Scientist: This site on a LysR family transcriptional regulator from Bacillales combines a hydrophobic patch, an exposed strand edge and a rim of mixed charges. How can a minibinder cover the greasy part while satisfying the polar groups around it?

The target sequence is: MNKSQIELIVRISETGSFTKAGEELHMTQPAVSRAVANIETELGTKLIKRDKKNGLSFTDIGERILITFRKILSELQKVDELIAAEQGLEIGKVHIGAYRTACTRFIPKIIRTMESQYPGVEIKLSEGSVDQVKEWLRSKSIDVGIIIPPDK

The starting binder is: DSDDDDDDDRLEIEINPDAASNKAILLLLIVMAIVFEDDGGKPLLKQAEEMLERFRERRRKAR

Colleague: Every structure and binding effect here is computed, and none is measured in a laboratory. The binder's strand pairs with the backbone of the target's Gly145 and Ile147, its second helix covers Ile96, Ile110 and Met114, and its acidic first helix faces Arg105. Mutations are always in the binder, and residues numbered above 63 always belong to the target.

Scientist: What does G41K do?

Colleague: It is expected to help, and the variant becomes the working design. Gly41, in a loop, has no lasting contact, whereas lysine packs against the target's Phe106, plausibly using its long hydrocarbon stem to cover the ring. Binder Asn22 also gains a hydrogen bond to the Lys93 backbone.

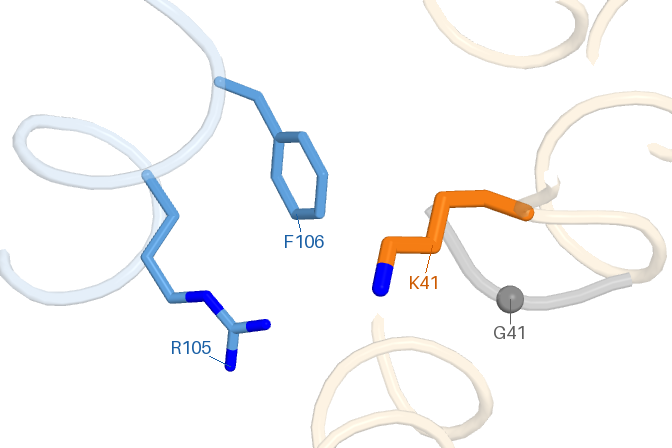
G41K near target Arg105 and Phe106, with the old side chain gray, the new one orange and target residues blue. The close-ups each come from a single predicted structure, whose polar contacts are dashed; a bond that most other predictions lack is treated as absent in the text.

Scientist: And D4E/D8Y, in the first helix?

Colleague: Predicted binding is essentially unchanged, so neither is kept. Tyr8 gives up aspartate's salt bridge to the target's Arg105 but packs against it and Phe106, which may compensate. Position 4 only grazes the target either way.

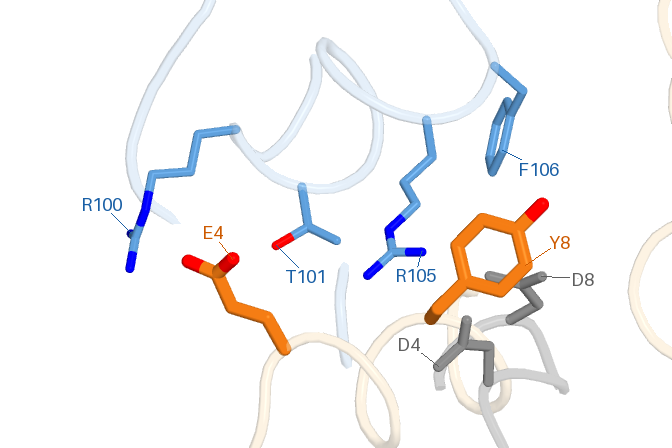
D4E/D8Y with target Arg100, Thr101, Arg105 and Phe106.

Scientist: What about L27M/L28F, in the second helix?

Colleague: The variant scores level with the working design. Met27 keeps the target's Tyr118 and adds Glu90, while Phe28 exchanges Met114 for Ile110. The larger hydrophobic residues seem to rearrange the packing without improving it.

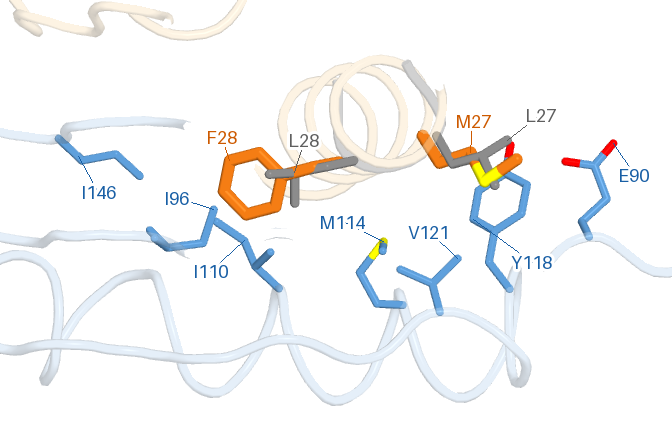
L27M/L28F with target residues including Glu90, Ile96, Ile110, Met114 and Tyr118.

Scientist: How does L27H/V35D fare?

Colleague: The modelled interaction stays about as strong. His27 adds a hydrogen bond to the target's Glu90. Asp35 keeps valine's neighbours, Lys109 and Ile110, and hydrogen-bonds to Thr113 and the Ile110 backbone. The cost of removing water from a charged group may cancel those gains.

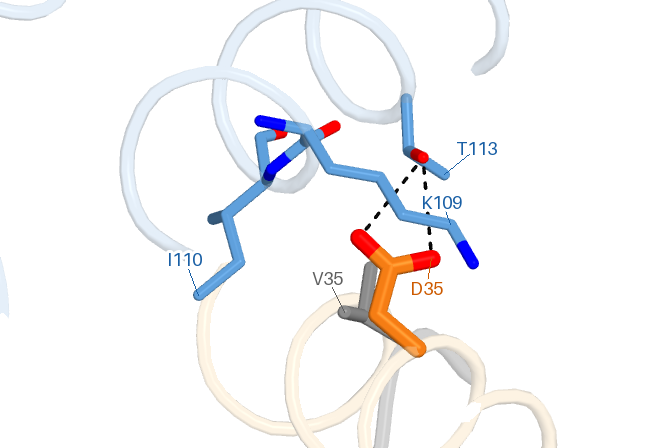
V35D with target Lys109, Ile110 and Thr113.

Scientist: What happens with L11M/D39E?

Colleague: This variant is predicted to bind better, and both mutations carry forward. In the loop before the binder's strand, Met11 retains the target's Tyr99 and Phe106, leaves Ile148 and reaches Thr101 and Ala102. Its flexible chain may fit this recess more closely. Glu39 preserves the salt bridge to Lys109, and binder Asp4 gains one to Arg105. Neither mutation can be credited alone.

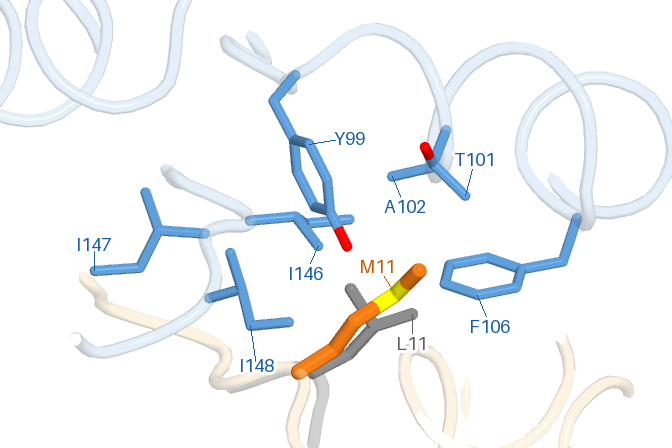
L11M with target residues including Tyr99, Thr101, Ala102, Phe106 and Ile148.

Scientist: And A19S, in the loop after the strand?

Colleague: It makes no appreciable predicted difference. Serine keeps alanine's contact with the target's Asp143 and adds a hydrogen bond, perhaps merely replacing one to water. Meanwhile Asp4 loses its salt bridge.

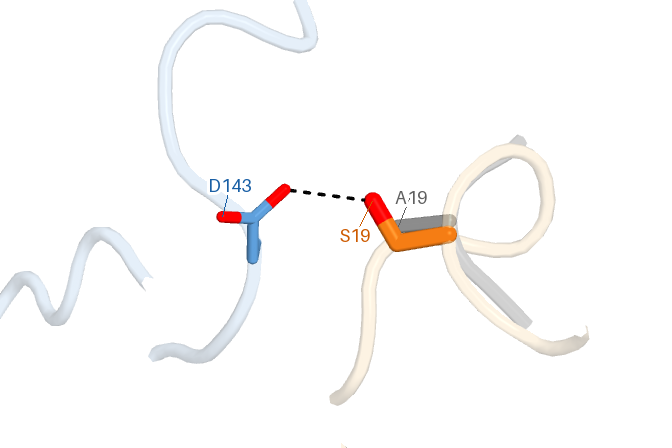
A19S beside target Asp143.

Scientist: What comes of D8S/A24L/E39I?

Colleague: Predicted binding is reduced, and the variant is dropped. Leu24, in the second helix, extends alanine's contact with the target's Gly92 to Glu81, Ile91, Val94 and Val121. However, Ser8 loses the salt bridge to Arg105, and Ile39 loses the one to Lys109. Those losses may outweigh the packing, though the three effects are entangled.

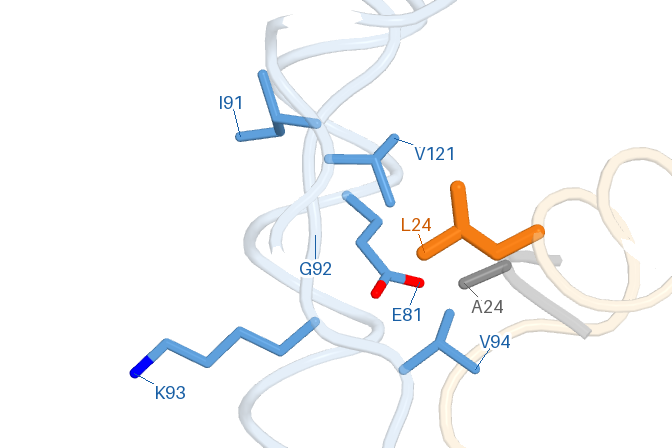
A24L with target Glu81, Ile91, Gly92, Lys93, Val94 and Val121.

Scientist: How about V31T/M32F/L44H?

Colleague: It scores far below the working design. Thr31 loses the target's Tyr118 and brings a hydroxyl toward Ile110 and Met114. Phe32 keeps Ile110 and adds Ile146, while His44, in the third helix, lets go of Phe106. Buried polarity or crowding by the rigid ring could be responsible, but no single cause is isolated.

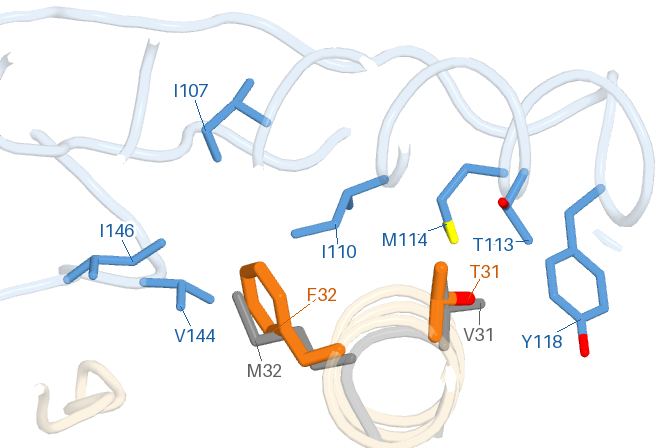
V31T/M32F with target residues including Ile110, Thr113, Met114, Tyr118 and Ile146.

Scientist: What does D3S/D7I change?

Colleague: Very little in predicted binding. Position 3 has no persistent contact either way. Asp7 rests on the target's Ile148, but isoleucine only brushes it, Tyr99 and Thr101, so the added hydrophobic surface appears to go unused.

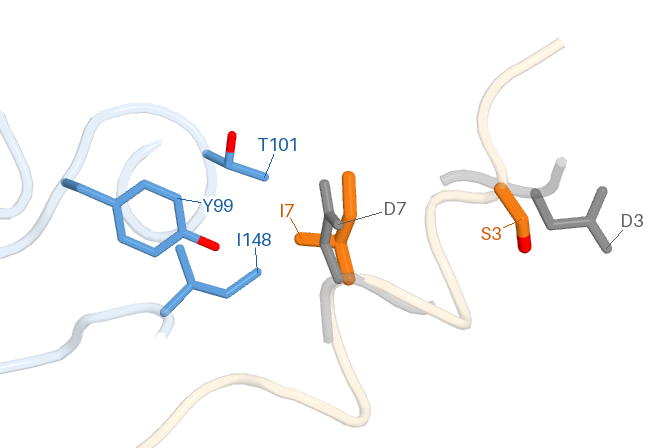
D3S/D7I with target Tyr99, Thr101 and Ile148.

Scientist: And E14D/L44V?

Colleague: The variant scores about the same. Asp14 loses the target's Ile147 but keeps Leu137 and the backbone pairing with Gly145. Val44 no longer reaches Phe106, although binder Asp8 and Glu39 now touch that ring, perhaps making up for it.

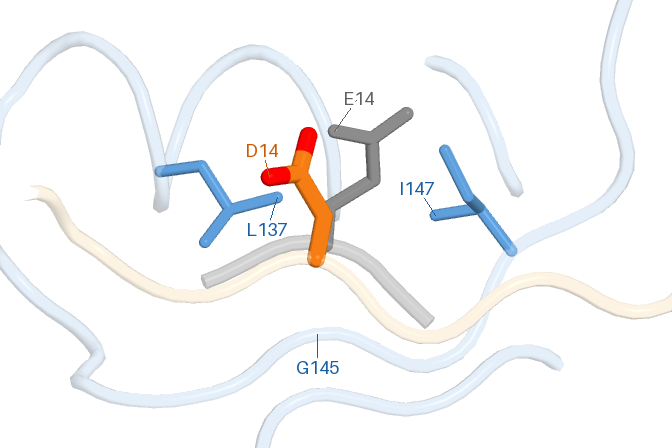
E14D with target Leu137, Gly145 and Ile147.

Scientist: What is the effect of D5W/E12L?

Colleague: The modelled interaction holds steady. Trp5 gives up a salt bridge to the target's Arg105 and finds no replacement, so that bridge seems dispensable. Leu12, like glutamate, packs on Pro149 and pairs with Ile147 through the backbone, which needs no particular side chain.

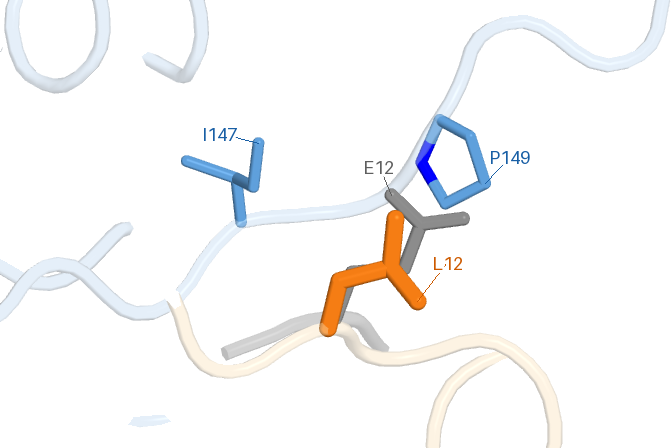
E12L with target Ile147 and Pro149.

Scientist: What about S21N, in the loop before the second helix?

Colleague: Predicted binding is about the same, so Ser21 stays. Serine just skims the target's Lys78, and asparagine finds no stable partner.

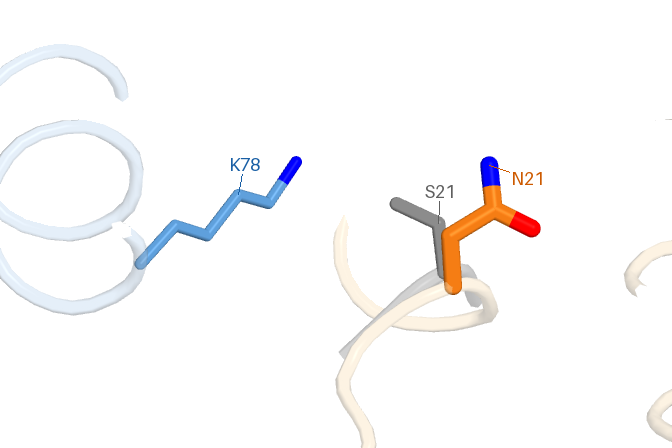
S21N near target Lys78.

Scientist: How does A20S/A24N/L27K do?

Colleague: Predicted binding is improved, and all three join the working design. Asn24 stays on the target's Gly92 and adds hydrogen bonds to Glu81 and the Lys93 backbone. Lys27 packs on Tyr118 as leucine does, and forms a salt bridge to Glu90 as binder Lys23 loses its own. Ser20 makes only a faint new contact with Lys78. Matching this polar rim plausibly explains the gain, which belongs to the set.

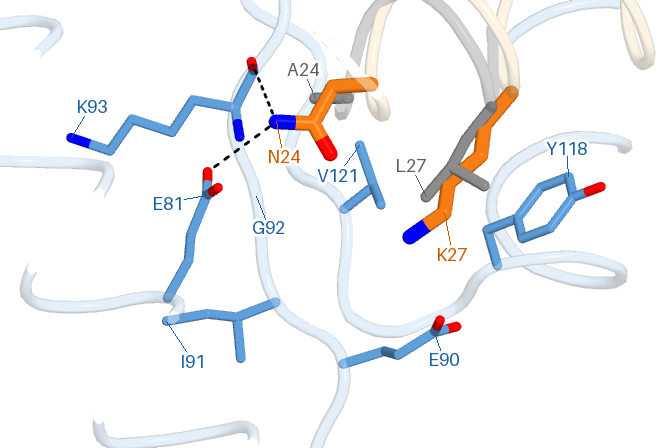
A24N/L27K with target residues including Glu81, Glu90, Gly92, Lys93 and Tyr118.

Scientist: And S21N/V31A?

Colleague: The modelled interaction gets stronger, and both are kept. Asn21 now hydrogen-bonds to the target's Asp143 and the Lys93 backbone, while Asn24 loses its bond to that backbone. Ala31 keeps Thr113 and Met114 but gives up Ile110 and Tyr118. A smaller residue might let the helix settle differently and bring the loop within reach. S21N alone is neutral in the earlier setting, but positions 20, 24 and 27 differ here too, so V31A cannot take sole credit.

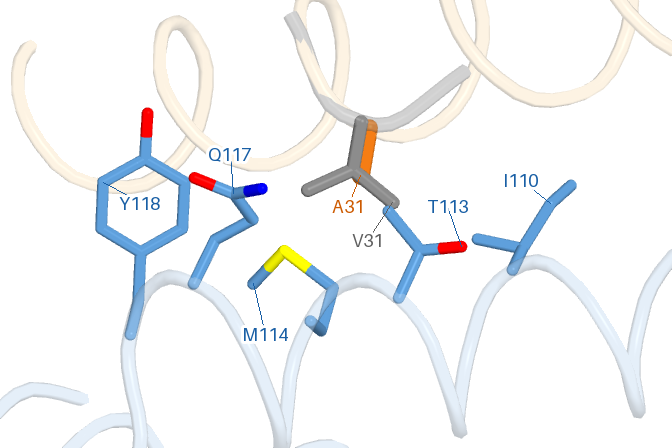
V31A with target Ile110, Thr113, Met114, Gln117 and Tyr118.

Scientist: What about D7I/I15V?

Colleague: It scores alongside the working design. Ile7 again meets the target's Ile148 only lightly. In the strand, Val15 packs on Val144 as isoleucine does, suggesting that the extra carbon matters little.

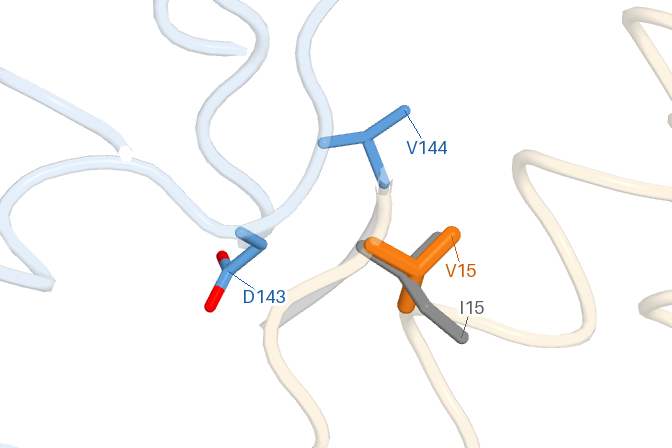
I15V with target Asp143 and Val144.

Scientist: And I15V/E50K?

Colleague: Predicted binding is unchanged here too. Val15 holds the target's Val144, and position 50, in the third helix, makes no sustained contact with either charge.

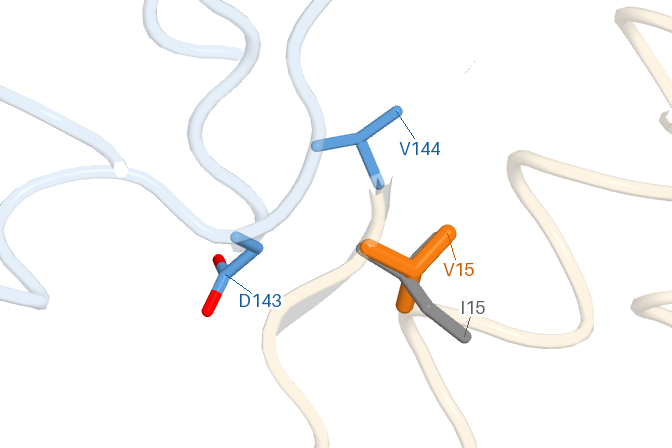
I15V beside target Asp143 and Val144.

Scientist: What does A19S do in the current working design?

Colleague: It is expected neither to help nor to hurt. Neither alanine nor serine keeps a contact with the target here, and small gains and losses elsewhere seem to balance.

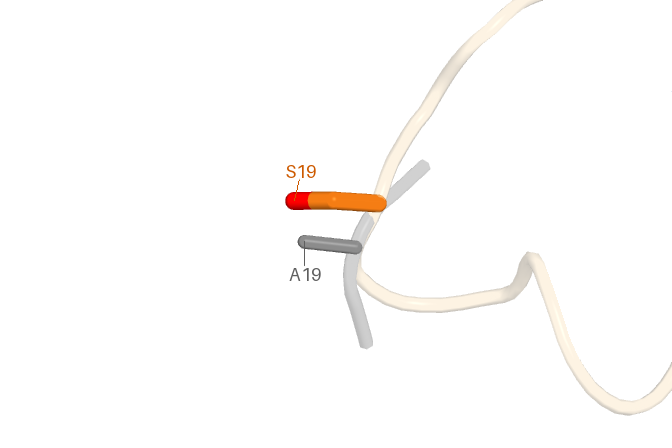
A19S, with no target residue close enough to be drawn.

Scientist: How about D8W?

Colleague: It is predicted to bind worse, so Asp8 stays. Tryptophan packs on the target's Arg105 and Phe106 but cannot form aspartate's salt bridge. Tyrosine makes that same trade at no evident cost in D4E/D8Y, so lost charge is probably only part of the explanation. The larger ring or the different setting may also matter.

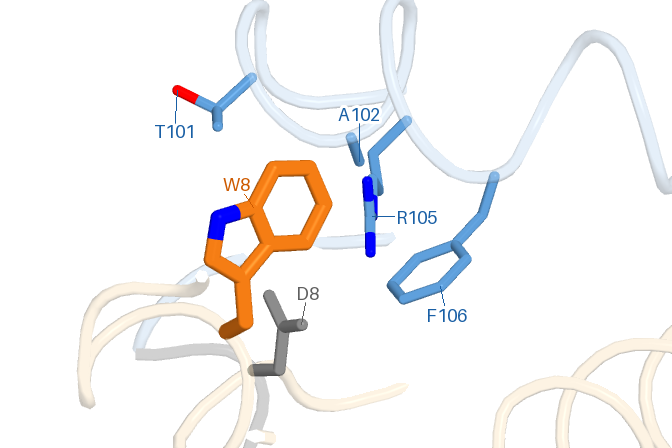
D8W with target Thr101, Ala102, Arg105 and Phe106.

Scientist: And D7I/E14F?

Colleague: The pair is expected to hurt and is not kept. Ile7 packs on the target's Ile148 as aspartate does, and Phe14 adds Ile147 while keeping Leu137 and the backbone pairing. Elsewhere, binder Met11 loses Ile146, Ile15 loses Val144 and Asp5 loses its salt bridge. Since D7I appears in neutral variants, the ring may be disturbing the strand, but that remains an inference.

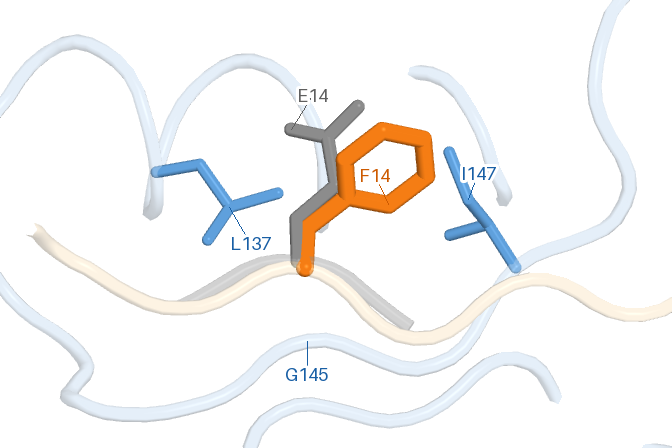
E14F with target Leu137, Gly145 and Ile147.

Scientist: Which design is best overall?

Colleague: The one carrying L11M/A20S/S21N/A24N/L27K/V31A/D39E/G41K. It is predicted to bind far better than the start, with a confidently modelled interface.

Its sequence is: DSDDDDDDDRMEIEINPDASNNKNILKLLIAMAIVFEDEGKKPLLKQAEEMLERFRERRRKAR

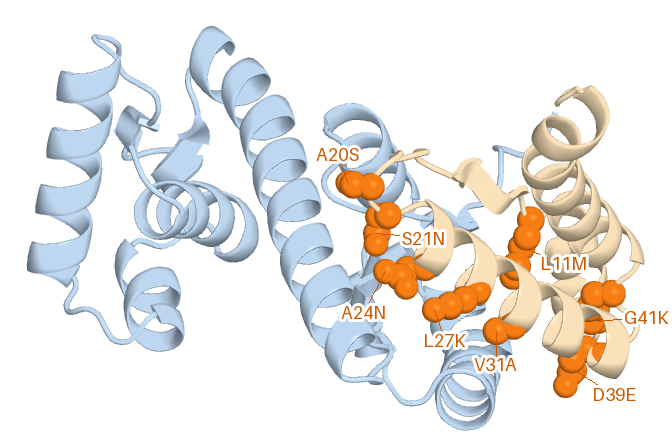
The final complex, with the target pale blue, the binder pale orange and side chains that differ from the start as orange spheres.

Scientist: So what does this target want from a binder?

Colleague: The predictions favor backbone pairing from binder positions 12, 14 and 16 to the target's Ile147, Gly145 and Asp143, beside a hydrophobic helix face. Leu28 and Met32 cover Ile96, Ile110, Met114 and Val144, and small Ala31 fits next to them. Around the target's Phe106, they favor flexible Met11 and the long stem of Lys41.

At the rim, they favor matched polar partners: Asp8 for the target's Arg105, Glu39 for Lys109, Lys27 for Glu90, Asn24 for Glu81 and Asn21 for Asp143. Most of these preferences rest on combined mutations.

They disfavor tryptophan at 8, probably phenylalanine at 14, the variant that removes the acids at both 8 and 39, and above all V31T/M32F/L44H together. Extra bulk or an extra hydrogen bond often brings no predicted gain, so each addition needs weighing against the contacts it displaces.